# Fitting an antibody to a helix-turn-helix regulator

An arginine on one of the target's helices reaches toward both chains of this antibody, pairing with a glutamate from each. Around it lie other positive charges and some exposed hydrophobic side chains. The target is a helix-turn-helix transcriptional regulator from the Bacteroidota/Chlorobiota group, possibly just one domain of it, and the binder is an antibody Fv. Every structure and outcome here is a computed prediction, with no assay behind it.

Target sequence: MNQPLYDADVCVMTRFSALVSGKWKPIILYLIENDINRFSLMLAHMPKVSRKVLTDQLKQLEADGLISREELKTKEPKIVVYSLTDKGVSLRKLLGNIIEWSLSFEGETFRELYNDFLNMMPSSAKSLPCMLEEDGVKV

Starting antibody: VH: EVQLVESGGGLVQPGGSLRLSCAASGFTFSDYEIHWVRQAPGKGLEWVGAIFPVNGRTNYADSVKGRFTISADTSKNTAYLQMNSLRAEDTAVYYCARLGGYENSIDFDYWGQGTLVTVSS VL: DIQMTQSPSSLSASVGDRVTITCRASQVIDDDLAWYQQKPGKAPKLLIYAADNLQSGVPSRFSGSGSGTDFTLTISSLQPEDFATYYCQQEDNGPFTFGQGTKVEIK

Structure prediction before any mutation:
Amino acid sequence: MNQPLYDADVCVMTRFSALVSGKWKPIILYLIENDINRFSLMLAHMPKVSRKVLTDQLKQLEADGLISREELKTKEPKIVVYSLTDKGVSLRKLLGNIIEWSLSFEGETFRELYNDFLNMMPSSAKSLPCMLEEDGVKV
Amino acid sequence: EVQLVESGGGLVQPGGSLRLSCAASGFTFSDYEIHWVRQAPGKGLEWVGAIFPVNGRTNYADSVKGRFTISADTSKNTAYLQMNSLRAEDTAVYYCARLGGYENSIDFDYWGQGTLVTVSS
Amino acid sequence: DIQMTQSPSSLSASVGDRVTITCRASQVIDDDLAWYQQKPGKAPKLLIYAADNLQSGVPSRFSGSGSGTDFTLTISSLQPEDFATYYCQQEDNGPFTFGQGTKVEIK
Repeated sequence: MNQPLYDADVCVMTRFSALVSGKWKPIILYLIENDINRFSLMLAHMPKVSRKVLTDQLKQLEADGLISREELKTKEPKIVVYSLTDKGVSLRKLLGNIIEWSLSFEGETFRELYNDFLNMMPSSAKSLPCMLEEDGVKV
Repeated sequence: EVQLVESGGGLVQPGGSLRLSCAASGFTFSDYEIHWVRQAPGKGLEWVGAIFPVNGRTNYADSVKGRFTISADTSKNTAYLQMNSLRAEDTAVYYCARLGGYENSIDFDYWGQGTLVTVSS
Repeated sequence: DIQMTQSPSSLSASVGDRVTITCRASQVIDDDLAWYQQKPGKAPKLLIYAADNLQSGVPSRFSGSGSGTDFTLTISSLQPEDFATYYCQQEDNGPFTFGQGTKVEIK
């Protein structure tokens, strides 16, 4: 008997892991929730992600039913906006709990950075850094 | 209507400096990327660099990195290209172009008319 | 860095001719390719985005095809206003790069 005890294709634990896999999907869900919901806006707030990777992540999130994509019709070239679905909103709430659990094992610096990220969402934040940059902290 | 208008081009000596402006209208300036693309006389198009006006992030081509600086003033809907240590090979028509709104954002949907920069003794 | 090679560099054609311009990428770029038209003294104008999507306001005689490394712009019936230089453009993992251009001239 050479088969595993579970079948990954039908296991809900494995399917959940696929929904949140990679380092960008949780960040994308938070950005969209906070009206950073167009490709170039997301890219501006994610300095280490490539255009190709962001495209692939958005396609996966849409295919998994976590976000919806709307093409706005104008005289200009098409403008695409993303929104969280009901499934996406519910997952984002669960991720909040997971992030708090993760932060309980990190130093106070990461908690401060996370709170700064949350507070910088579009209503207030053009003069503040959105993420820690590779070369250092920008204020 | 979407409009981009470049200004500030002219004749400058090698080693000199010049600042170009790209005045934008007809769209929410901070929602898009502003890119600079240049074209040397009789040559093709070359990407120079870009800015995300929403937070001021910039990127540059290797050929201009360290010499050119892109900035934006969102209160004026204007992007700027500061060119320092100019060389003869920087002689070109400089365009600003808008990019954004679609996945992967590779299409420059609106361009300015261009402004000529000539670097010569 | 991804190099874009257009072929031919120039061509002469008559009004009504079918014109085909090719663009080859040095690496696979999926569908991340745009086509621009540029007339003398004017800024480039976007024709085709994402390899085969016609930009709003562009005549239906223009079409794009291809994926991966080989892309084609086709003008099904050349009109007097189509005499211009055409550029392909990509972005993948690096700076945006353009083809060297294809000049379409009247015969």

Numbering runs sequentially along each chain, without a standard antibody scheme. That arginine is target R51, and its partners are heavy-chain E33 and light-chain E91. Heavy-chain CDR-H2 covers the target from L41 to P47, while CDR-H3 reaches T55, R69, V80 and Y82. Each mutant is compared with the template, the best design up to that point.

## Heavy-chain Y32E and N104W

The heavy chain changes from Y to E at position 32 and N to W at position 104. Y32 grazes target R38 and I79, and N104 rests against T55.

The mutant ranks higher and becomes the template. E32 forms a salt bridge with target R38, W104 spans T55 and K59, and heavy-chain D31 now touches target L41. A second acid beside R38 makes chemical sense, but either change could account for the gain.

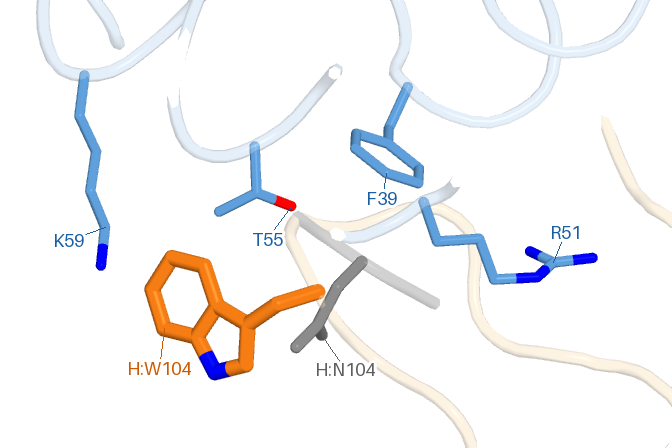
Heavy-chain N to W at position 104, with the old side chain in gray, the new one in orange, and target F39, R51, T55 and K59 in blue. Here and below, any dashes link polar atoms that lie close in one sampled model; the text follows the consensus of the predictions, so the two can differ.

## Heavy-chain W104G

A change from W to G at position 104 removes the ring lying against target T55 and K59.

This mutant is predicted to bind more tightly, so glycine carries forward. The G104 backbone hydrogen-bonds to T55, and neighboring heavy-chain E103 gains packing against T55 while losing some against Y82. Having no side chain probably lets the loop settle closer to the helix.

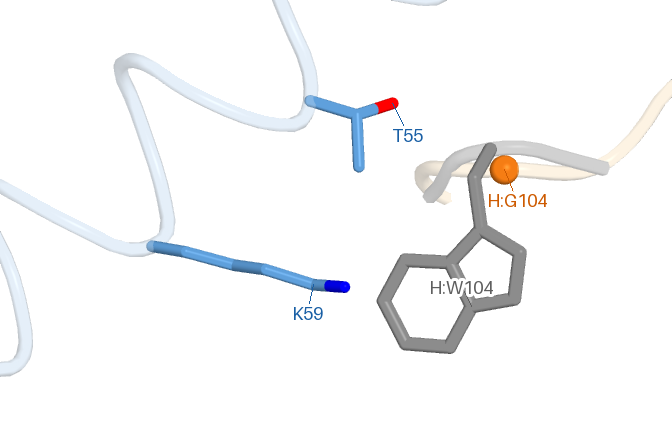
Heavy-chain W to G at position 104, beside target T55 and K59.

## Heavy-chain F27Y, L99P, Y102L and Y110F

The changes are F to Y at position 27, L to P at 99, Y to L at 102 and Y to F at 110. In the template, F27 and Y110 brush target P77, L99 brushes R51, and Y102 lies against K78 and V80.

The predicted effect is positive, and all four enter the template. L102 keeps the tyrosine's partners, F110 sits against target E76 and P77, Y27 still skims P77, and P99 has no stable contact. Heavy-chain E103 loses packing against target R69, and light-chain E91 loses its salt bridge to R51. Better hydrophobic fit or a proline-stiffened loop may outweigh those losses, though no change can be singled out.

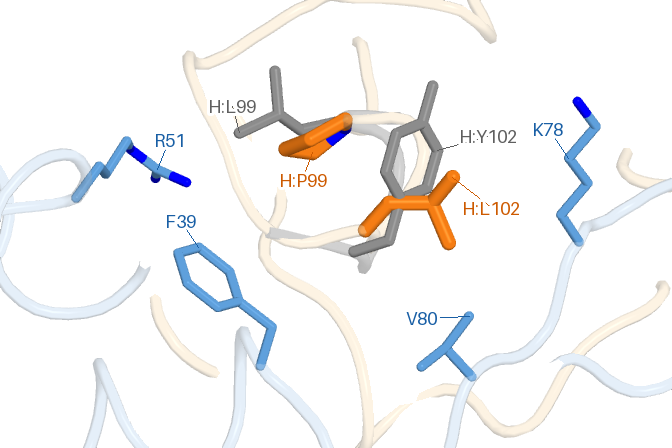
Heavy-chain Y to L at position 102 and L to P at 99, with target F39, R51, K78 and V80.

## Heavy-chain G104N

Changing G to N at position 104 restores the starting residue where glycine's backbone bonds to target T55.

The result is a predicted loss, and the template keeps glycine. N104 only skims target F39 and T55, the hydrogen bond disappears, and heavy-chain L102 comes off V80. The added side chain seems to disturb how this stretch of loop sits.

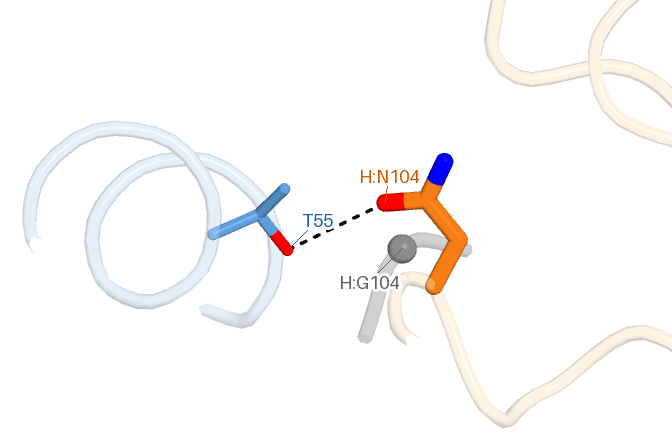
Heavy-chain G to N at position 104, next to target T55.

## Heavy-chain F52Y and R57S

CDR-H2 changes from F to Y at position 52 and R to S at 57. F52 covers target L43 and A44, while R57 hydrogen-bonds to the backbone of both and leans on P47.

The mutant ranks far lower and is set aside. Y52 retains the packing, but S57 makes no lasting contact. Serine is probably too short to reach the backbone carbonyls at the helix's end, although the added hydroxyl at 52 may also cost something.

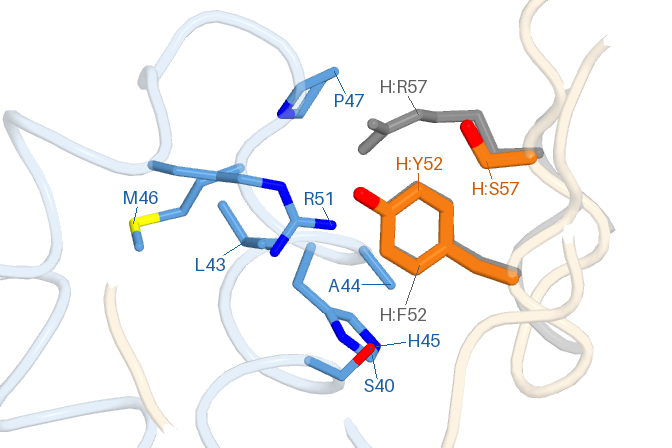
Heavy-chain F to Y at position 52 and R to S at 57, with target residues including L43, A44 and P47.

## Heavy-chain L102S, G104N and F110Y, light-chain N93S

The heavy chain takes L to S at position 102, G to N at 104 and F to Y at 110, and the light chain N to S at 93. L102 meets target K78 and V80, G104 bonds to T55, F110 meets E76 and P77, and N93 has no regular partner.

Together they are predicted to destabilize the complex, so the template stays. Y110 adds a hydrogen bond to target E76, but S102 and N104 make only glancing contacts and S93 makes none. Asparagine at 104 is unfavorable alone, and shrinking the leucine may add to the cost.

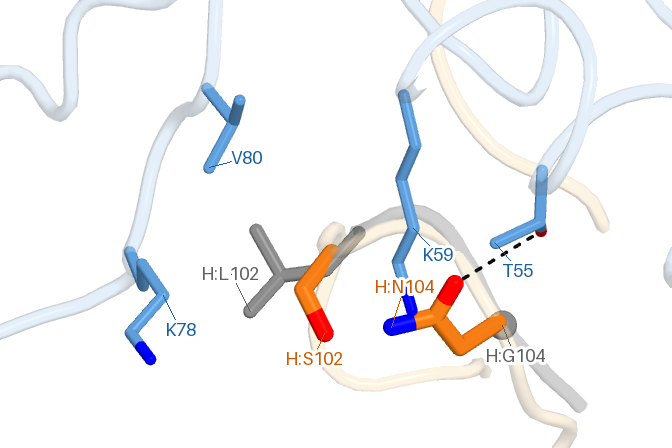
Heavy-chain L to S at position 102 and G to N at 104, with target T55, K59, K78 and V80.

## Heavy-chain E103S, light-chain D32S, N93I and F96V

Heavy-chain E to S at position 103 accompanies light-chain D to S at 32, N to I at 93 and F to V at 96. E103 forms a salt bridge with target R69, hydrogen-bonds to Y82, and touches F39 and T55. D32 grazes target K52, F96 grazes R51, and N93 is unengaged.

Binding is predicted to be weaker, and none is kept. No new residue holds a contact, and heavy-chain G104 loses its bond to T55. Fresh contacts from heavy-chain Y27, E33 and L102 apparently fail to compensate. Losing the well-connected glutamate is a plausible cause, but it is not isolated here.

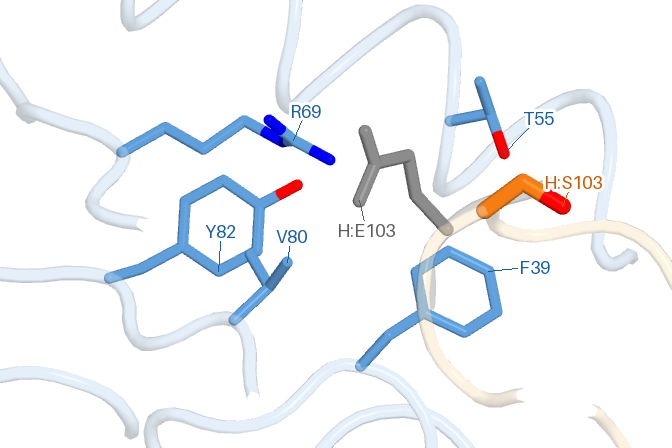
Heavy-chain E to S at position 103, with target F39, T55, R69, V80 and Y82.

## Heavy-chain E103P, light-chain P95L

Heavy-chain E to P at position 103 removes the links to target R69 and Y82. Light-chain P to L at 95 replaces a residue with no steady partner.

The mutant ranks about level, leaving the template in place. P103 nestles against target F39, V80 and Y82, L95 stays unengaged, and light-chain E91 regains R51. Meanwhile heavy-chain E33, L102 and G104 lose contacts with S40, V80 and T55, respectively, and heavy-chain D109 nears the like-charged target E76. Gains and losses seem to cancel, suggesting that charge is not essential at 103.

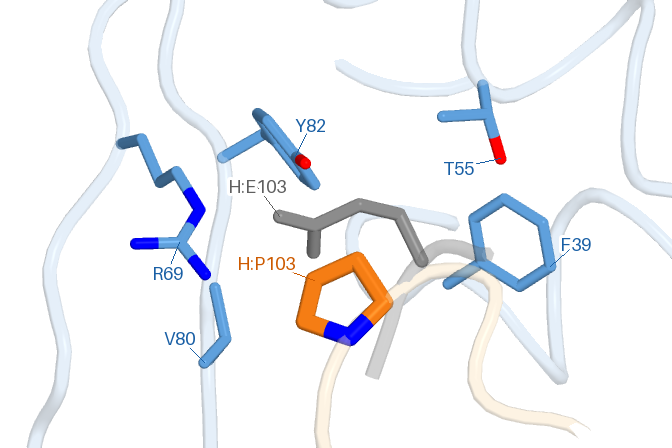
Heavy-chain E to P at position 103, with target F39, T55, R69, V80 and Y82.

## Heavy-chain S30N

The change is S to N at position 30, where serine just reaches target L41.

The predicted effect is neutral, and serine stays. N30 makes the same faint contact, as might be expected of a small polar swap at the rim.

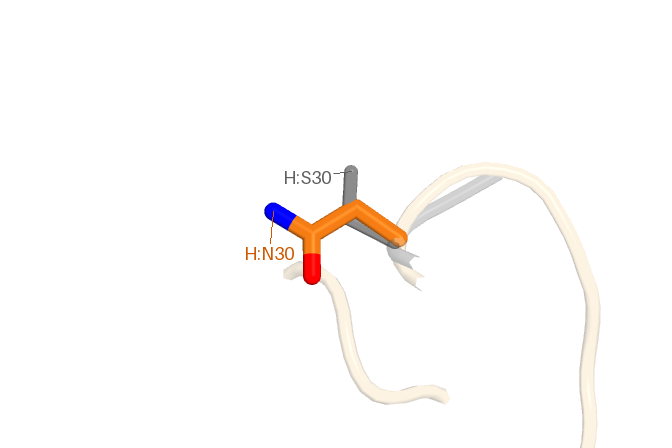
Heavy-chain S to N at position 30, with no target residue near enough to draw.

## Heavy-chain Y27H, D31N, V54L and G104L

This mutant has Y to H at position 27, D to N at 31, V to L at 54 and G to L at 104. Y27 skims target P77, D31 pairs with R38, V54 fits against L41 and H45, and G104 bonds to T55.

It ranks much lower and is dropped. No reliable binding arrangement emerges, so new contacts cannot be described. Removing a charge while enlarging two interface residues could be responsible, but that is conjecture.

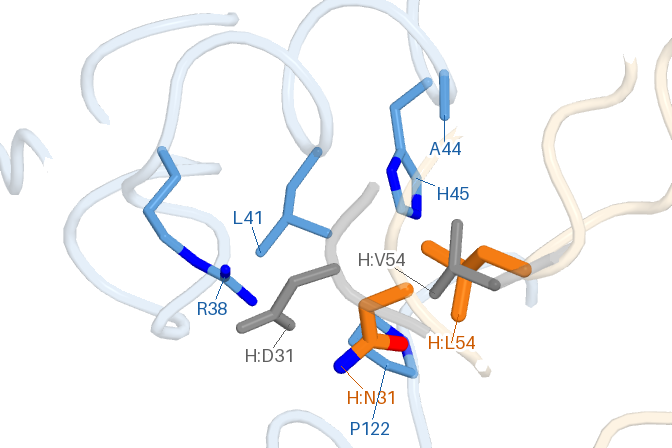
Heavy-chain V to L at position 54 and D to N at 31, with target residues including R38, L41 and H45.

## Heavy-chain G104N and F110L, light-chain I29T and F96W

Heavy-chain G to N at position 104 and F to L at 110 join light-chain I to T at 29 and F to W at 96. G104 bonds to target T55, F110 covers E76 and P77, F96 brushes R51, and I29 has no stable contact.

The predicted loss is large, and the template stands. N104 keeps the T55 bond this time, W96 presses on R51, heavy-chain R98 reaches P77, and T29 remains unengaged. However, L110 loses its partners, and heavy-chain L102 leaves K78 and V80. The T55 bond alone appears insufficient when nearby packing gives way.

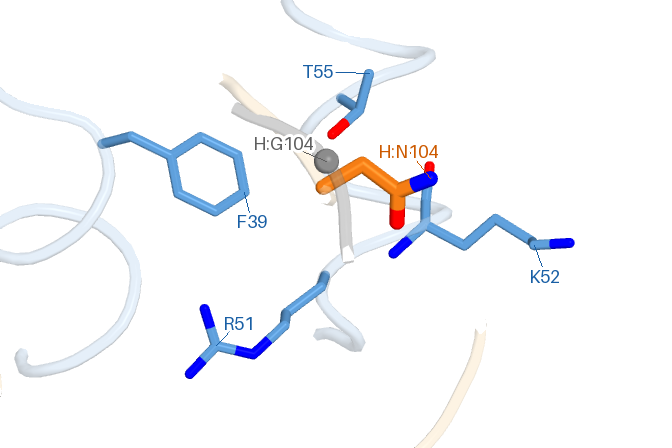
Heavy-chain G to N at position 104, with target F39, R51, K52 and T55.

## Heavy-chain D107E

Changing D to E at position 107 lengthens an acid that has no consistent target contact.

Predicted binding is essentially unchanged, and aspartate stays. E107 finds no partner either, which likely explains the indifference.

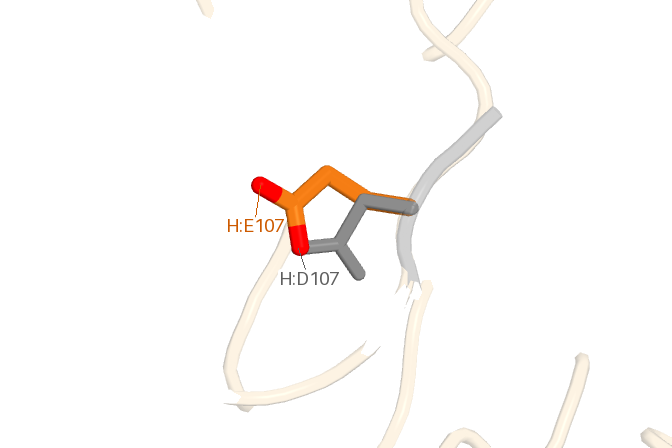
Heavy-chain D to E at position 107, with no target residue within drawing range.

## Heavy-chain L102M and E103L

L to M at position 102 alters the residue against target K78 and V80. E to L at 103 replaces the one touching F39, T55, R69 and Y82.

The pair is predicted to destabilize the complex greatly and is not adopted. M102 only brushes target E71 and K78, L103 hardly reaches T55, and heavy-chain G104 loses its hydrogen bond. Unlike proline, leucine at 103 seems to surrender the polar links without replacement packing, though methionine may share responsibility.

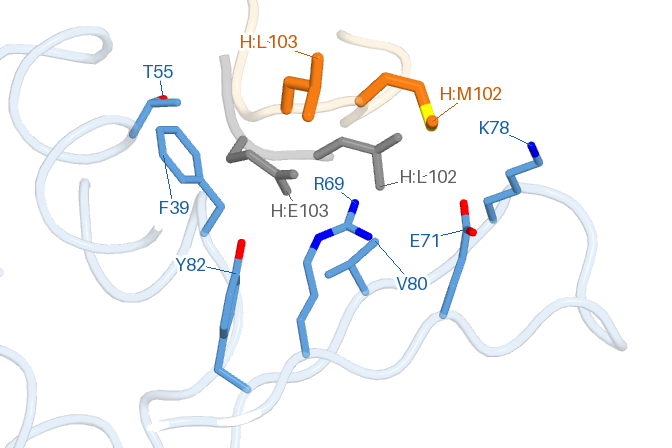
Heavy-chain L to M at position 102 and E to L at 103, with target residues including T55, R69, K78, V80 and Y82.

## Heavy-chain Y27D and S30N, light-chain G94A and F96Q

The heavy chain changes from Y to D at position 27 and S to N at 30, and the light chain from G to A at 94 and F to Q at 96. Y27, S30 and F96 lightly touch target P77, L41 and R51, respectively, while G94 has no partner.

The mutant is predicted to bind much more weakly and is not kept. Of the new residues, only N30 still grazes the target. Heavy-chain D31 gains L41, and E103 loses T55. These small shifts do not explain so large a drop; the replaced aromatics or glycine may support the loops' shapes.

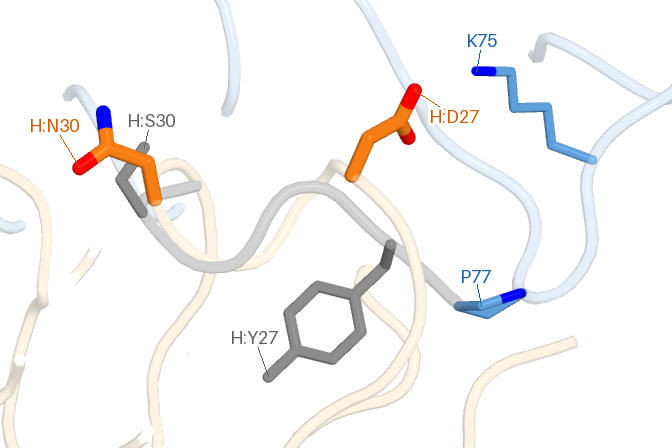
Heavy-chain Y to D at position 27 and S to N at 30, with target K75 and P77.

## The resulting design

The best design carries heavy-chain F27Y, Y32E, L99P, Y102L, N104G and Y110F, with the light chain unchanged. It ranks far higher than the start, and its modelled interface is moderately confident.

Final antibody: VH: EVQLVESGGGLVQPGGSLRLSCAASGYTFSDEEIHWVRQAPGKGLEWVGAIFPVNGRTNYADSVKGRFTISADTSKNTAYLQMNSLRAEDTAVYYCARPGGLEGSIDFDFWGQGTLVTVSS VL: DIQMTQSPSSLSASVGDRVTITCRASQVIDDDLAWYQQKPGKAPKLLIYAADNLQSGVPSRFSGSGSGTDFTLTISSLQPEDFATYYCQQEDNGPFTFGQGTKVEIK

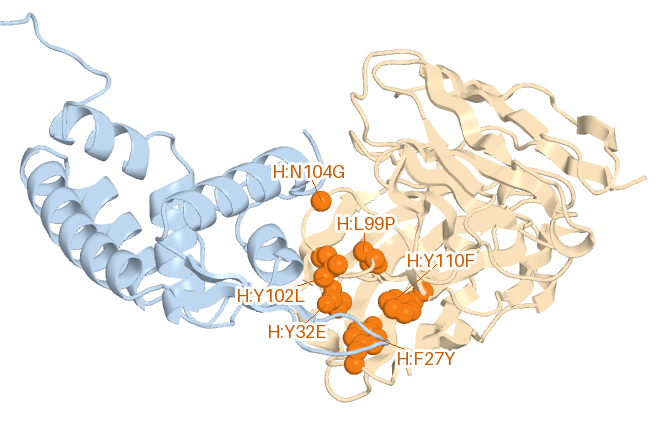
The whole final complex, with the target in pale blue, the binder in pale orange, and side chains that differ from the start as orange spheres.

## What this target wants

The predictions favor acids facing the target's basic residues: heavy-chain D31 and E32 at R38, heavy-chain E33 at R51, and light-chain D30 at K52. In CDR-H2, the favored design sets hydrophobic F52 and V54 against the target's L41 to H45 stretch, with the long R57 bonding to its backbone.

In CDR-H3, they favor leucine at 102 against target K78 and V80, glutamate at 103 for R69 and Y82, and an aromatic ring at 110 over E76 and P77. Proline at 103 is tolerated in the one combination tried. The clearest preference, supported by single changes, is glycine at 104 beside target T55.

The models argue against asparagine or tryptophan at heavy-chain 104. Less certainly, because the changes come in groups, they discourage shortening heavy-chain R57, putting serine or leucine at 103, and removing the rings at heavy-chain 27 and 110 or light-chain 96.